# Fitting an antibody to a Campylobacter YlxR domain

Let's begin with the surface our antibody covers. On the YlxR domain-containing protein from Campylobacter, it takes in a strand bearing hydrophobic side chains, neighbouring helices and loops rich in charged residues, and the end of the chain. Every structure and binding change we discuss is computed, not measured.

Here is the target: MQIRSCVVCKNKFEQKKLLRFRIKNYKINKEDLTGRSFYICSDCIKKEEKILKKAVSRFVRISSLDELKGD

And here is the starting antibody Fv: VH: EVQLVQSGAEVKKPGASVKVSCKASGYSFTHYEFHWVRQAPGQGLEWIGGIILYSDKIFYRRKFQGRVTMTADTSTSTVYMELSSLRSEDTAVYYCARNKRIDSKYFAYWGQGTLVTVSS VL: DVQVTQSPSSLSASVGDRVTITCRSSQSLLDSNGKNLLSWYLHKPGKAPQLLIYEASKRASGVPDRFSGSGSGTDFTLTISSLQPEDFATYYCQQSLTNPYTFGQGTKVEIK

Here is the predicted structure of the unmutated complex.
Amino acid sequence: MQIRSCVVCKNKFEQKKLLRFRIKNYKINKEDLTGRSFYICSDCIKKEEKILKKAVSRFVRISSLDELKGD
Amino acid sequence: EVQLVQSGAEVKKPGASVKVSCKASGYSFTHYEFHWVRQAPGQGLEWIGGIILYSDKIFYRRKFQGRVTMTADTSTSTVYMELSSLRSEDTAVYYCARNKRIDSKYFAYWGQGTLVTVSS
Amino acid sequence: DVQVTQSPSSLSASVGDRVTITCRSSQSLLDSNGKNLLSWYLHKPGKAPQLLIYEASKRASGVPDRFSGSGSGTDFTLTISSLQPEDFATYYCQQSLTNPYTFGQGTKVEIK
Repeated sequence: MQIRSCVVCKNKFEQKKLLRFRIKNYKINKEDLTGRSFYICSDCIKKEEKILKKAVSRFVRISSLDELKGD
Repeated sequence: EVQLVQSGAEVKKPGASVKVSCKASGYSFTHYEFHWVRQAPGQGLEWIGGIILYSDKIFYRRKFQGRVTMTADTSTSTVYMELSSLRSEDTAVYYCARNKRIDSKYFAYWGQGTLVTVSS
Repeated sequence: DVQVTQSPSSLSASVGDRVTITCRSSQSLLDSNGKNLLSWYLHKPGKAPQLLIYEASKRASGVPDRFSGSGSGTDFTLTISSLQPEDFATYYCQQSLTNPYTFGQGTKVEIK
């Protein structure tokens, strides 16, 4: 059982109950399963764009929430 | 170019069970929800239930509660629906469907459908 | 359960016609973020359903401009501005605000 913190609320959860985002060169890695990760819980992914962008900004540089939540 | 590929057609007798698979391609299998929808001959679309992979939540339409089980295998990027105690009324095409945007509630991607025929 | 009811159940139209289909929900479909959780799908025999419109008015990727959605709360409309031969199909609205997610009964669009 792996435990990770949500980068938004800082609470701890089982990793399988979290959205996992992988980092490559300050972008979300959508090409393979490599690189370090950050995690967002199911409640926090529903928060407004400003909050989500701020929370992820220390890991990745995104211009719109579509880069985080879209395909 | 997300693709959902379902297992092949099944013919079953009343009282049997069927397990339909839906293999997903594309990025981040666990970011999404998968839903099962069926269409019986001459009928409209009917939602059966869904599985939310990143929250580990499963929910079923009440009429199927107790007869349906939805599971996922992250190592093969495959979701399953098992329907037990089959009746002739369960004859239908069964579709799996997936959302596109994380936490969205609309079905952007669909499998090709699996015909399940229940006959005596 | 939330019921969604479509009108009409079927219609016949010619290529080039403007087609309007309505969907009425037994409850408001506005969520806490102000989004209407109402979708429209196209379904042809032997093919998978295809998402046309999500969140009442947003066109899905790859869907032609002739398809548009409108409405809020309980009353919703799908419009096809100029019907094409490939548009004859059955159209379904769906609410996804509350479990169980429910589809309308469908509207069959036949080309004369």

Numbering runs sequentially along each chain. H: and L: mark the antibody's heavy and light chains, and residues without a prefix belong to the target.

At the start, H:His31 in CDR-H1 and H:Ile102 in CDR-H3 rest against Leu19 and Phe21, while H:Tyr54 in CDR-H2 covers Leu19 and Ser42. At the end of the target chain, Asp71 forms a salt bridge with H:Arg98.

## 1. H:Y32F + H:R101F

With H:Y32F + H:R101F in place, predicted binding is stronger than for the starting design, and this becomes the current lead.

H:Arg101 paired with Asp66 but also put its positive charge close to Lys69. Phenylalanine lies against both, and against Gly70. H:Phe32 trades a hydrogen bond to Asp71 for packing against Gly70 and Asp71. Meanwhile, Asp71 gains contact with H:Val2 and loses its hydrogen bond from H:Tyr109. Relieving charge repulsion may help, though we cannot credit either mutation separately.

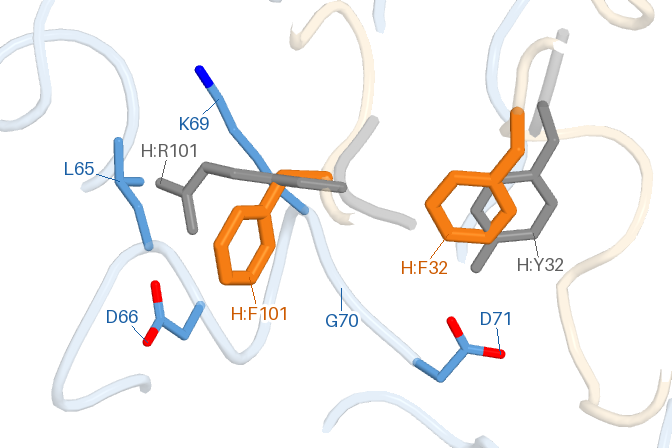
H:R101F + H:Y32F, with old side chains gray, new ones orange, and target residues including Asp66, Lys69 and Asp71 blue. Each close-up shows one of several predicted models, with close polar atoms joined by dashes; the description keeps to bonds found in a majority of the models.

## 2. H:I102L

With H:I102L, the antibody is expected to bind worse, so the lead stands. Leucine keeps the backbone hydrogen bond with Lys69 and still touches Leu19, Ile45 and Lys69, but it loses Phe21. These side chains are isomers, which suggests that the position of the branch matters in this hydrophobic patch.

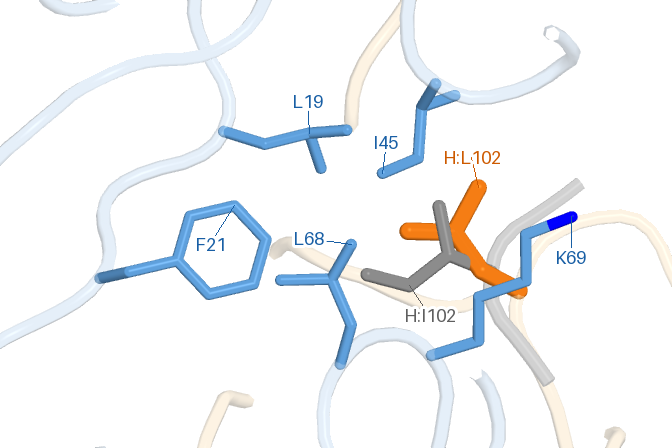
H:I102L beside target Leu19, Phe21, Ile45 and Lys69.

## 3. H:Y27T + H:K100S + H:S104T

For H:Y27T + H:K100S + H:S104T, we see essentially no change in predicted binding, and the lead stays.

H:Tyr27 lay along Lys30, Glu31 and Asp32, hydrogen bonding to the Asp32 backbone. Threonine bonds to the Lys30 backbone instead and exchanges Glu31 for Leu33. Position H:100 only grazes the target with either side chain, and H:104 makes no lasting contact. H:Tyr109 regains its bond to Asp71, without an apparent net benefit.

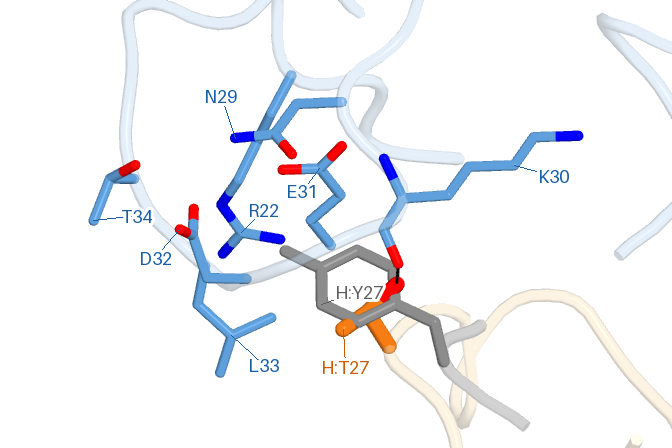
H:Y27T beside the target stretch from Asn29 to Thr34.

## 4. H:Y27T + H:Y109R + L:T98S

Relative to the current lead, H:Y27T + H:Y109R + L:T98S is predicted to bind better, and all three mutations carry forward.

H:Thr27 behaves as we just saw, and L:98 has no stable contact before or after. H:Arg109, replacing a disengaged tyrosine, forms a salt bridge with Asp71. That aspartate also gains packing from H:Arg98 and a backbone hydrogen bond with H:Lys100. Added positive charge at this acidic end is a plausible explanation, although this design does not isolate it.

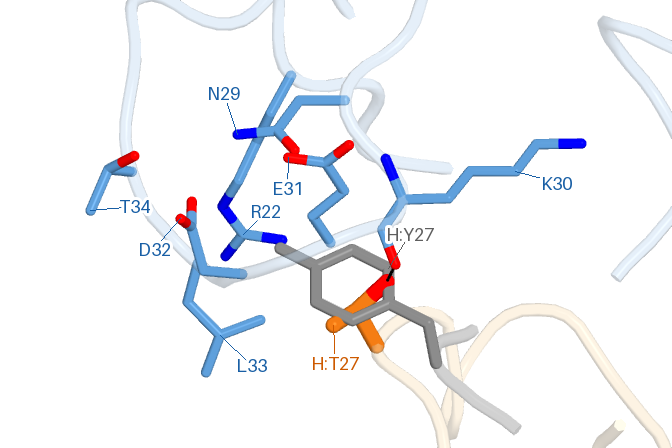
H:Y27T with target Lys30, Glu31, Asp32 and Leu33.

## 5. H:I102Q + H:R109H

The H:I102Q + H:R109H variant is modelled as binding far less strongly than the current lead. Polar glutamine gives up Phe21, Ile45 and the backbone bond with Lys69. Histidine, shorter than arginine and mostly uncharged, loses the Asp71 salt bridge, and the H:Lys100 backbone bond goes too. Either mutation could be responsible, and neither is kept.

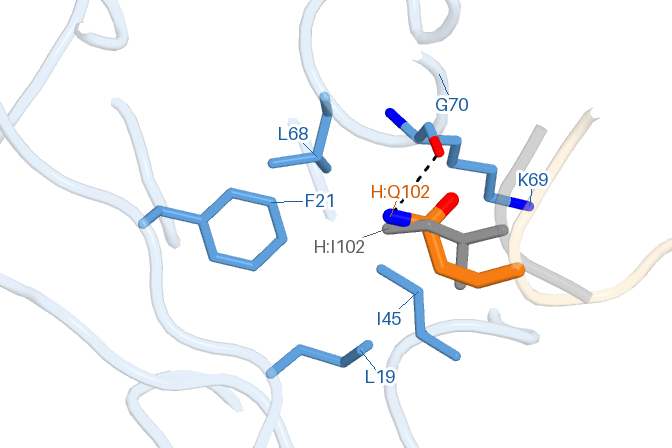
H:I102Q near target Leu19, Phe21, Ile45 and Lys69.

## 6. H:T27R + H:I102L + H:R109L

For H:T27R + H:I102L + H:R109L, computed affinity declines steeply, leaving the lead unchanged. H:Arg27 keeps the Lys30 backbone bond but swaps Asp32 and Leu33 for Glu31. H:Leu102 again misses Phe21, and H:Leu109 lets go of Asp71. The drop exceeds that for H:I102L alone, so one or both of the other mutations probably contribute.

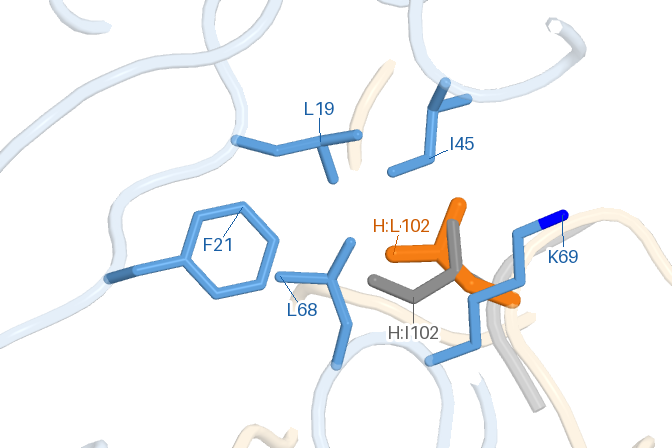
H:I102L among target Leu19, Phe21, Ile45 and Leu68.

## 7. H:F32P + H:R98S + H:N99S

With H:F32P + H:R98S + H:N99S in place, predicted binding is far weaker, and we keep the lead. The antibody cannot be placed reliably, so we have only the old contacts to reason from. H:Phe32 and H:Arg98 both held Asp71, while H:Asn99 had no regular partner. Removing that packing and charge may be costly, and proline may also distort CDR-H1.

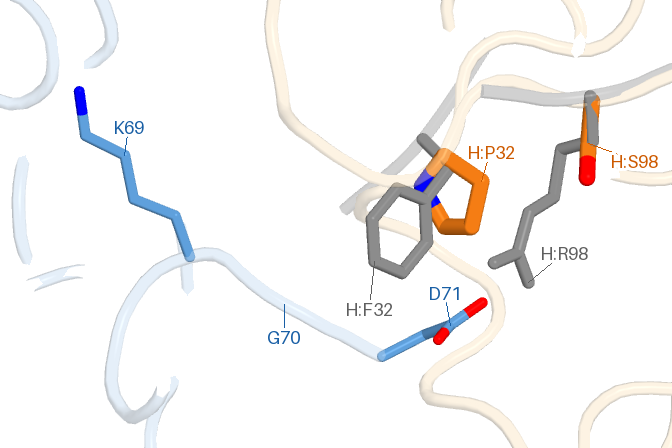
H:F32P + H:R98S laid onto the earlier design's pose, near target Lys69, Gly70 and Asp71.

## 8. H:Y54A + H:R98K + H:N99Y

With H:Y54A + H:R98K + H:N99Y, the antibody is expected to bind much worse, so this design is set aside.

Alanine only brushes Leu19 and Ser42, where the tyrosine ring rested. H:Lys98 preserves the Asp71 salt bridge without arginine's packing, and H:Tyr99 finds no stable contact. The pose shifts, and H:Ile102 loses its packing against Phe21 and Lys69. Conserving the charge at H:98 appears insufficient in this combination.

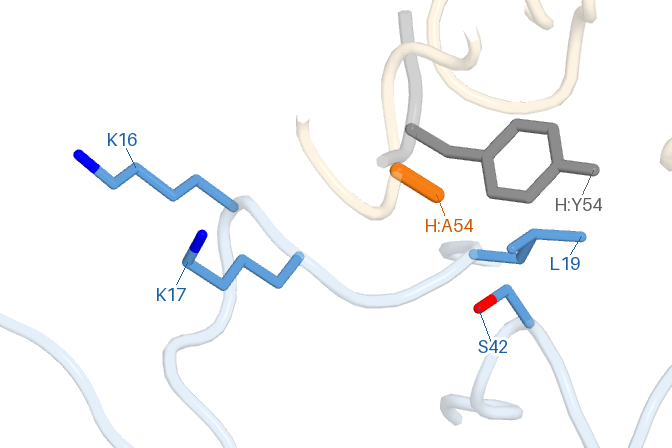
H:Y54A beside target Lys16, Lys17, Leu19 and Ser42.

## 9. H:Y54N + H:F101K + H:I102W

For H:Y54N + H:F101K + H:I102W, the predicted change in binding is a large decrease, and the lead holds. No trustworthy arrangement of the complex emerges. All three original side chains packed against the target. Asparagine may cover too little, lysine may repel Lys69, and tryptophan may crowd the hydrophobic patch.

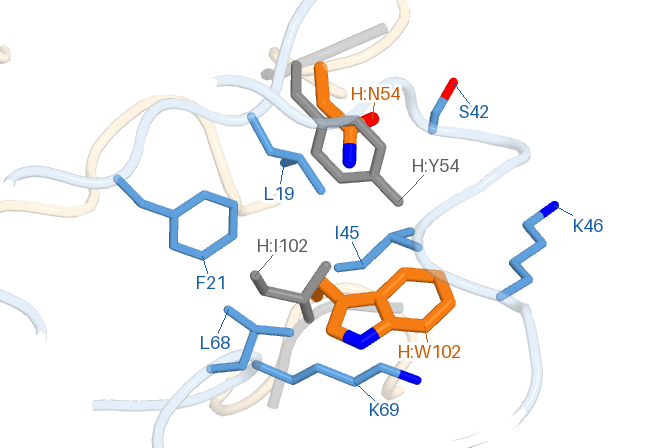
H:I102W + H:Y54N with target Leu19, Phe21, Ser42 and Ile45.

## 10. H:F32Y + H:F101R + H:R109Y

Relative to the current lead, H:F32Y + H:F101R + H:R109Y is predicted to bind far worse and is dropped.

These mutations restore starting residues. H:Arg101 recovers its Asp66 salt bridge, along with its proximity to positive Lys69. H:Tyr32 hardly reaches Asp71, and H:Tyr109 offers it a hydrogen bond in place of a salt bridge. The H:Lys100 backbone bond also disappears. All this fits our reading of designs 1 and 4.

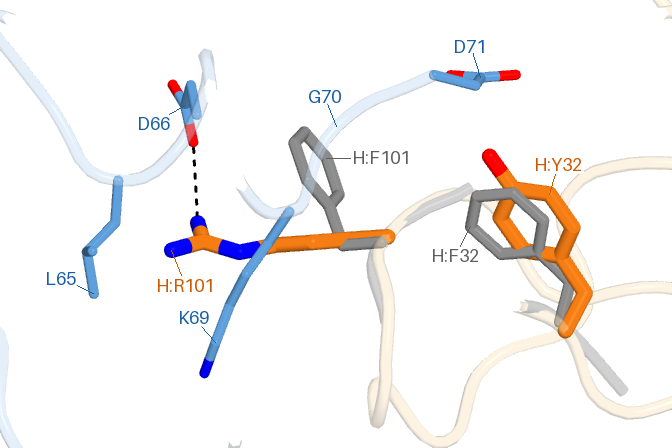
H:F101R + H:F32Y near target Asp66, Lys69, Gly70 and Asp71.

## 11. H:K100Y

The H:K100Y variant is modelled as binding far less strongly, so the lead remains. Tyrosine loses the backbone bond with Asp71 and merely skims Lys69 and Gly70. H:Val2 and H:Phe32 also come away from Asp71. A bulky ring here may keep the target's tail from settling against the antibody.

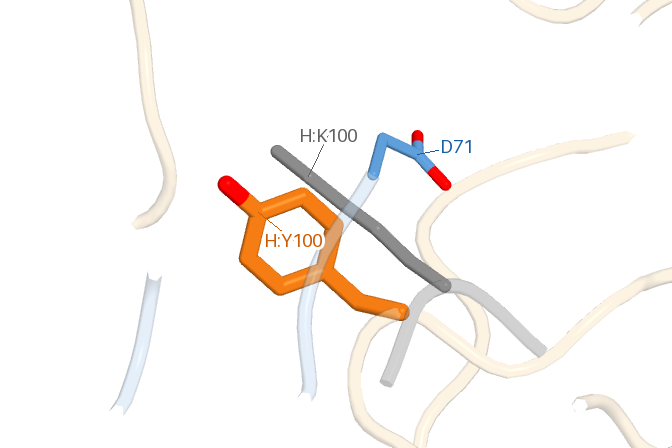
H:K100Y beside target Asp71.

## 12. H:I102W

For H:I102W, computed affinity falls far below that of the current lead, and isoleucine stays. Tryptophan touches Leu19, Ile45 and Lys69 but, like leucine and glutamine, misses Phe21. Its neighbours rearrange: H:Phe101 picks up Leu19 and Ser42, H:Tyr54 loses Leu19, and packing around Asp71 thins. The larger ring seems to disturb the surrounding fit.

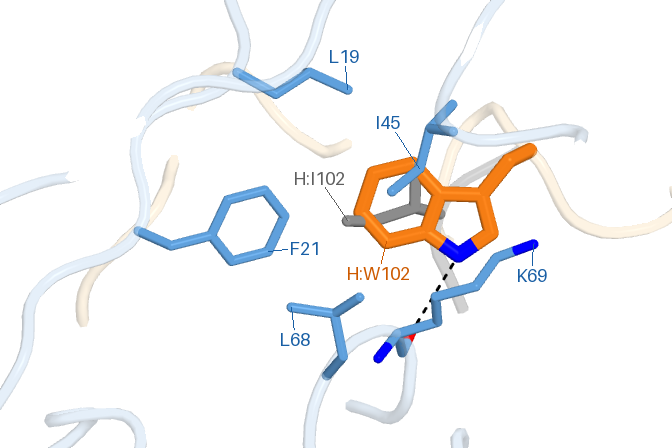
H:I102W among target Leu19, Phe21, Ile45 and Lys69.

## 13. H:K100S

With H:K100S in place, predicted binding is stronger, and we have a new lead. Serine retains the backbone bond with Asp71, while neighbouring H:Phe101 now reaches Leu65. A small side chain may give the loop room to settle.

Recall that design 3 included this mutation without a gain. It came with other mutations there and lacked H:Arg109, so its benefit may depend on context.

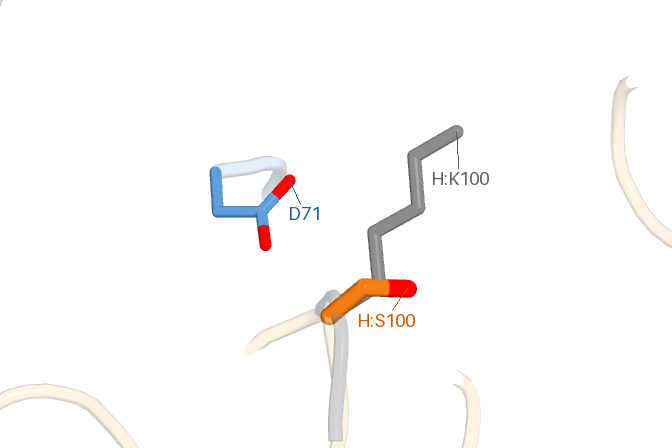
H:K100S beside target Asp71.

## 14. H:F101D

With H:F101D, the antibody is expected to bind much worse, and phenylalanine is retained. Aspartate touches Lys69 and Gly70 but leaves Leu65 and Asp66, and the H:Ser100 backbone bond is lost. You might expect an acid to pair with Lys69, yet no salt bridge appears. Lost packing and repulsion from Asp66 are both plausible causes.

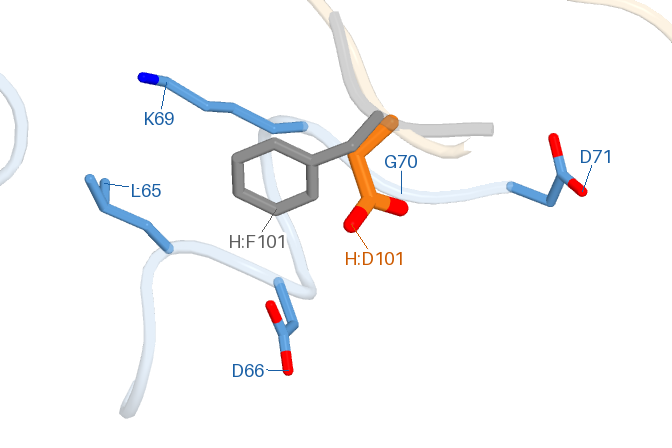
H:F101D near target Leu65, Asp66, Lys69 and Gly70.

## 15. H:D56G + H:R98L + H:I102N

For H:D56G + H:R98L + H:I102N, predicted binding decreases sharply, and the lead stands. The binding geometry is too uncertain to read new contacts. H:Asp56 only grazed Lys16 and Lys17, so removing the charge of H:Arg98 and the hydrophobic side chain of H:Ile102 seems the likelier explanation.

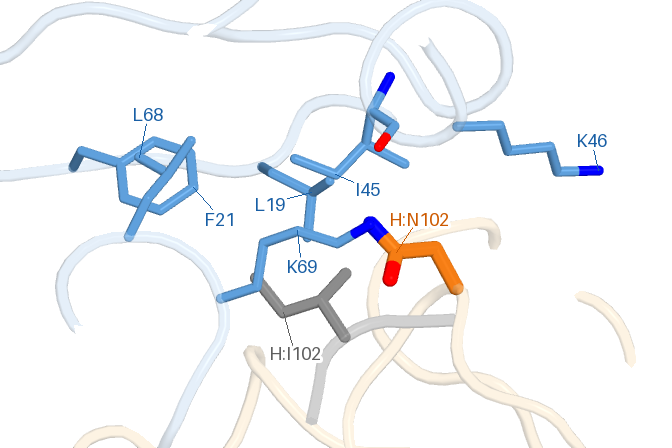
H:I102N laid onto the earlier design's pose, near target Leu19, Phe21, Ile45 and Lys69.

## What this target wants

The best design overall is design 13, predicted to bind far better than the start, with a confidently modelled interface. It carries H:Y27T + H:Y32F + H:K100S + H:R101F + H:Y109R + L:T98S.

Here is its sequence: VH: EVQLVQSGAEVKKPGASVKVSCKASGTSFTHFEFHWVRQAPGQGLEWIGGIILYSDKIFYRRKFQGRVTMTADTSTSTVYMELSSLRSEDTAVYYCARNSFIDSKYFARWGQGTLVTVSS VL: DVQVTQSPSSLSASVGDRVTITCRSSQSLLDSNGKNLLSWYLHKPGKAPQLLIYEASKRASGVPDRFSGSGSGTDFTLTISSLQPEDFATYYCQQSLSNPYTFGQGTKVEIK

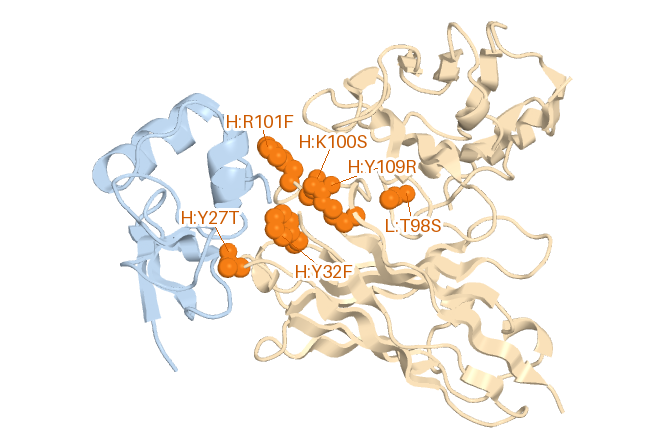
The whole final complex, with the target pale blue, the antibody pale orange, and side chains that differ from the start as orange spheres.

The predictions favor a closely fitted cover for Leu19, Phe21 and Ile45. Isoleucine at H:102 supplies it, with H:His31 and H:Tyr54 alongside, and even leucine falls short.

They also favor surrounding Asp71 with arginines at H:98 and H:109, packing from H:Phe32 and H:Val2, and a backbone hydrogen bond from a small residue, serine, at H:100. At H:101, which faces both acidic Asp66 and basic Lys69, they favor a neutral aromatic ring. H:Thr27 holds the loop around Lys30, though no separate benefit is established for it or for L:Ser98.

Finally, the predictions argue against bulk at H:100 or H:102 and aspartate at H:101. With less certainty, because those mutations came in groups, they also discourage positive charge at H:101, polar residues at H:102, and removing the arginines that meet Asp71.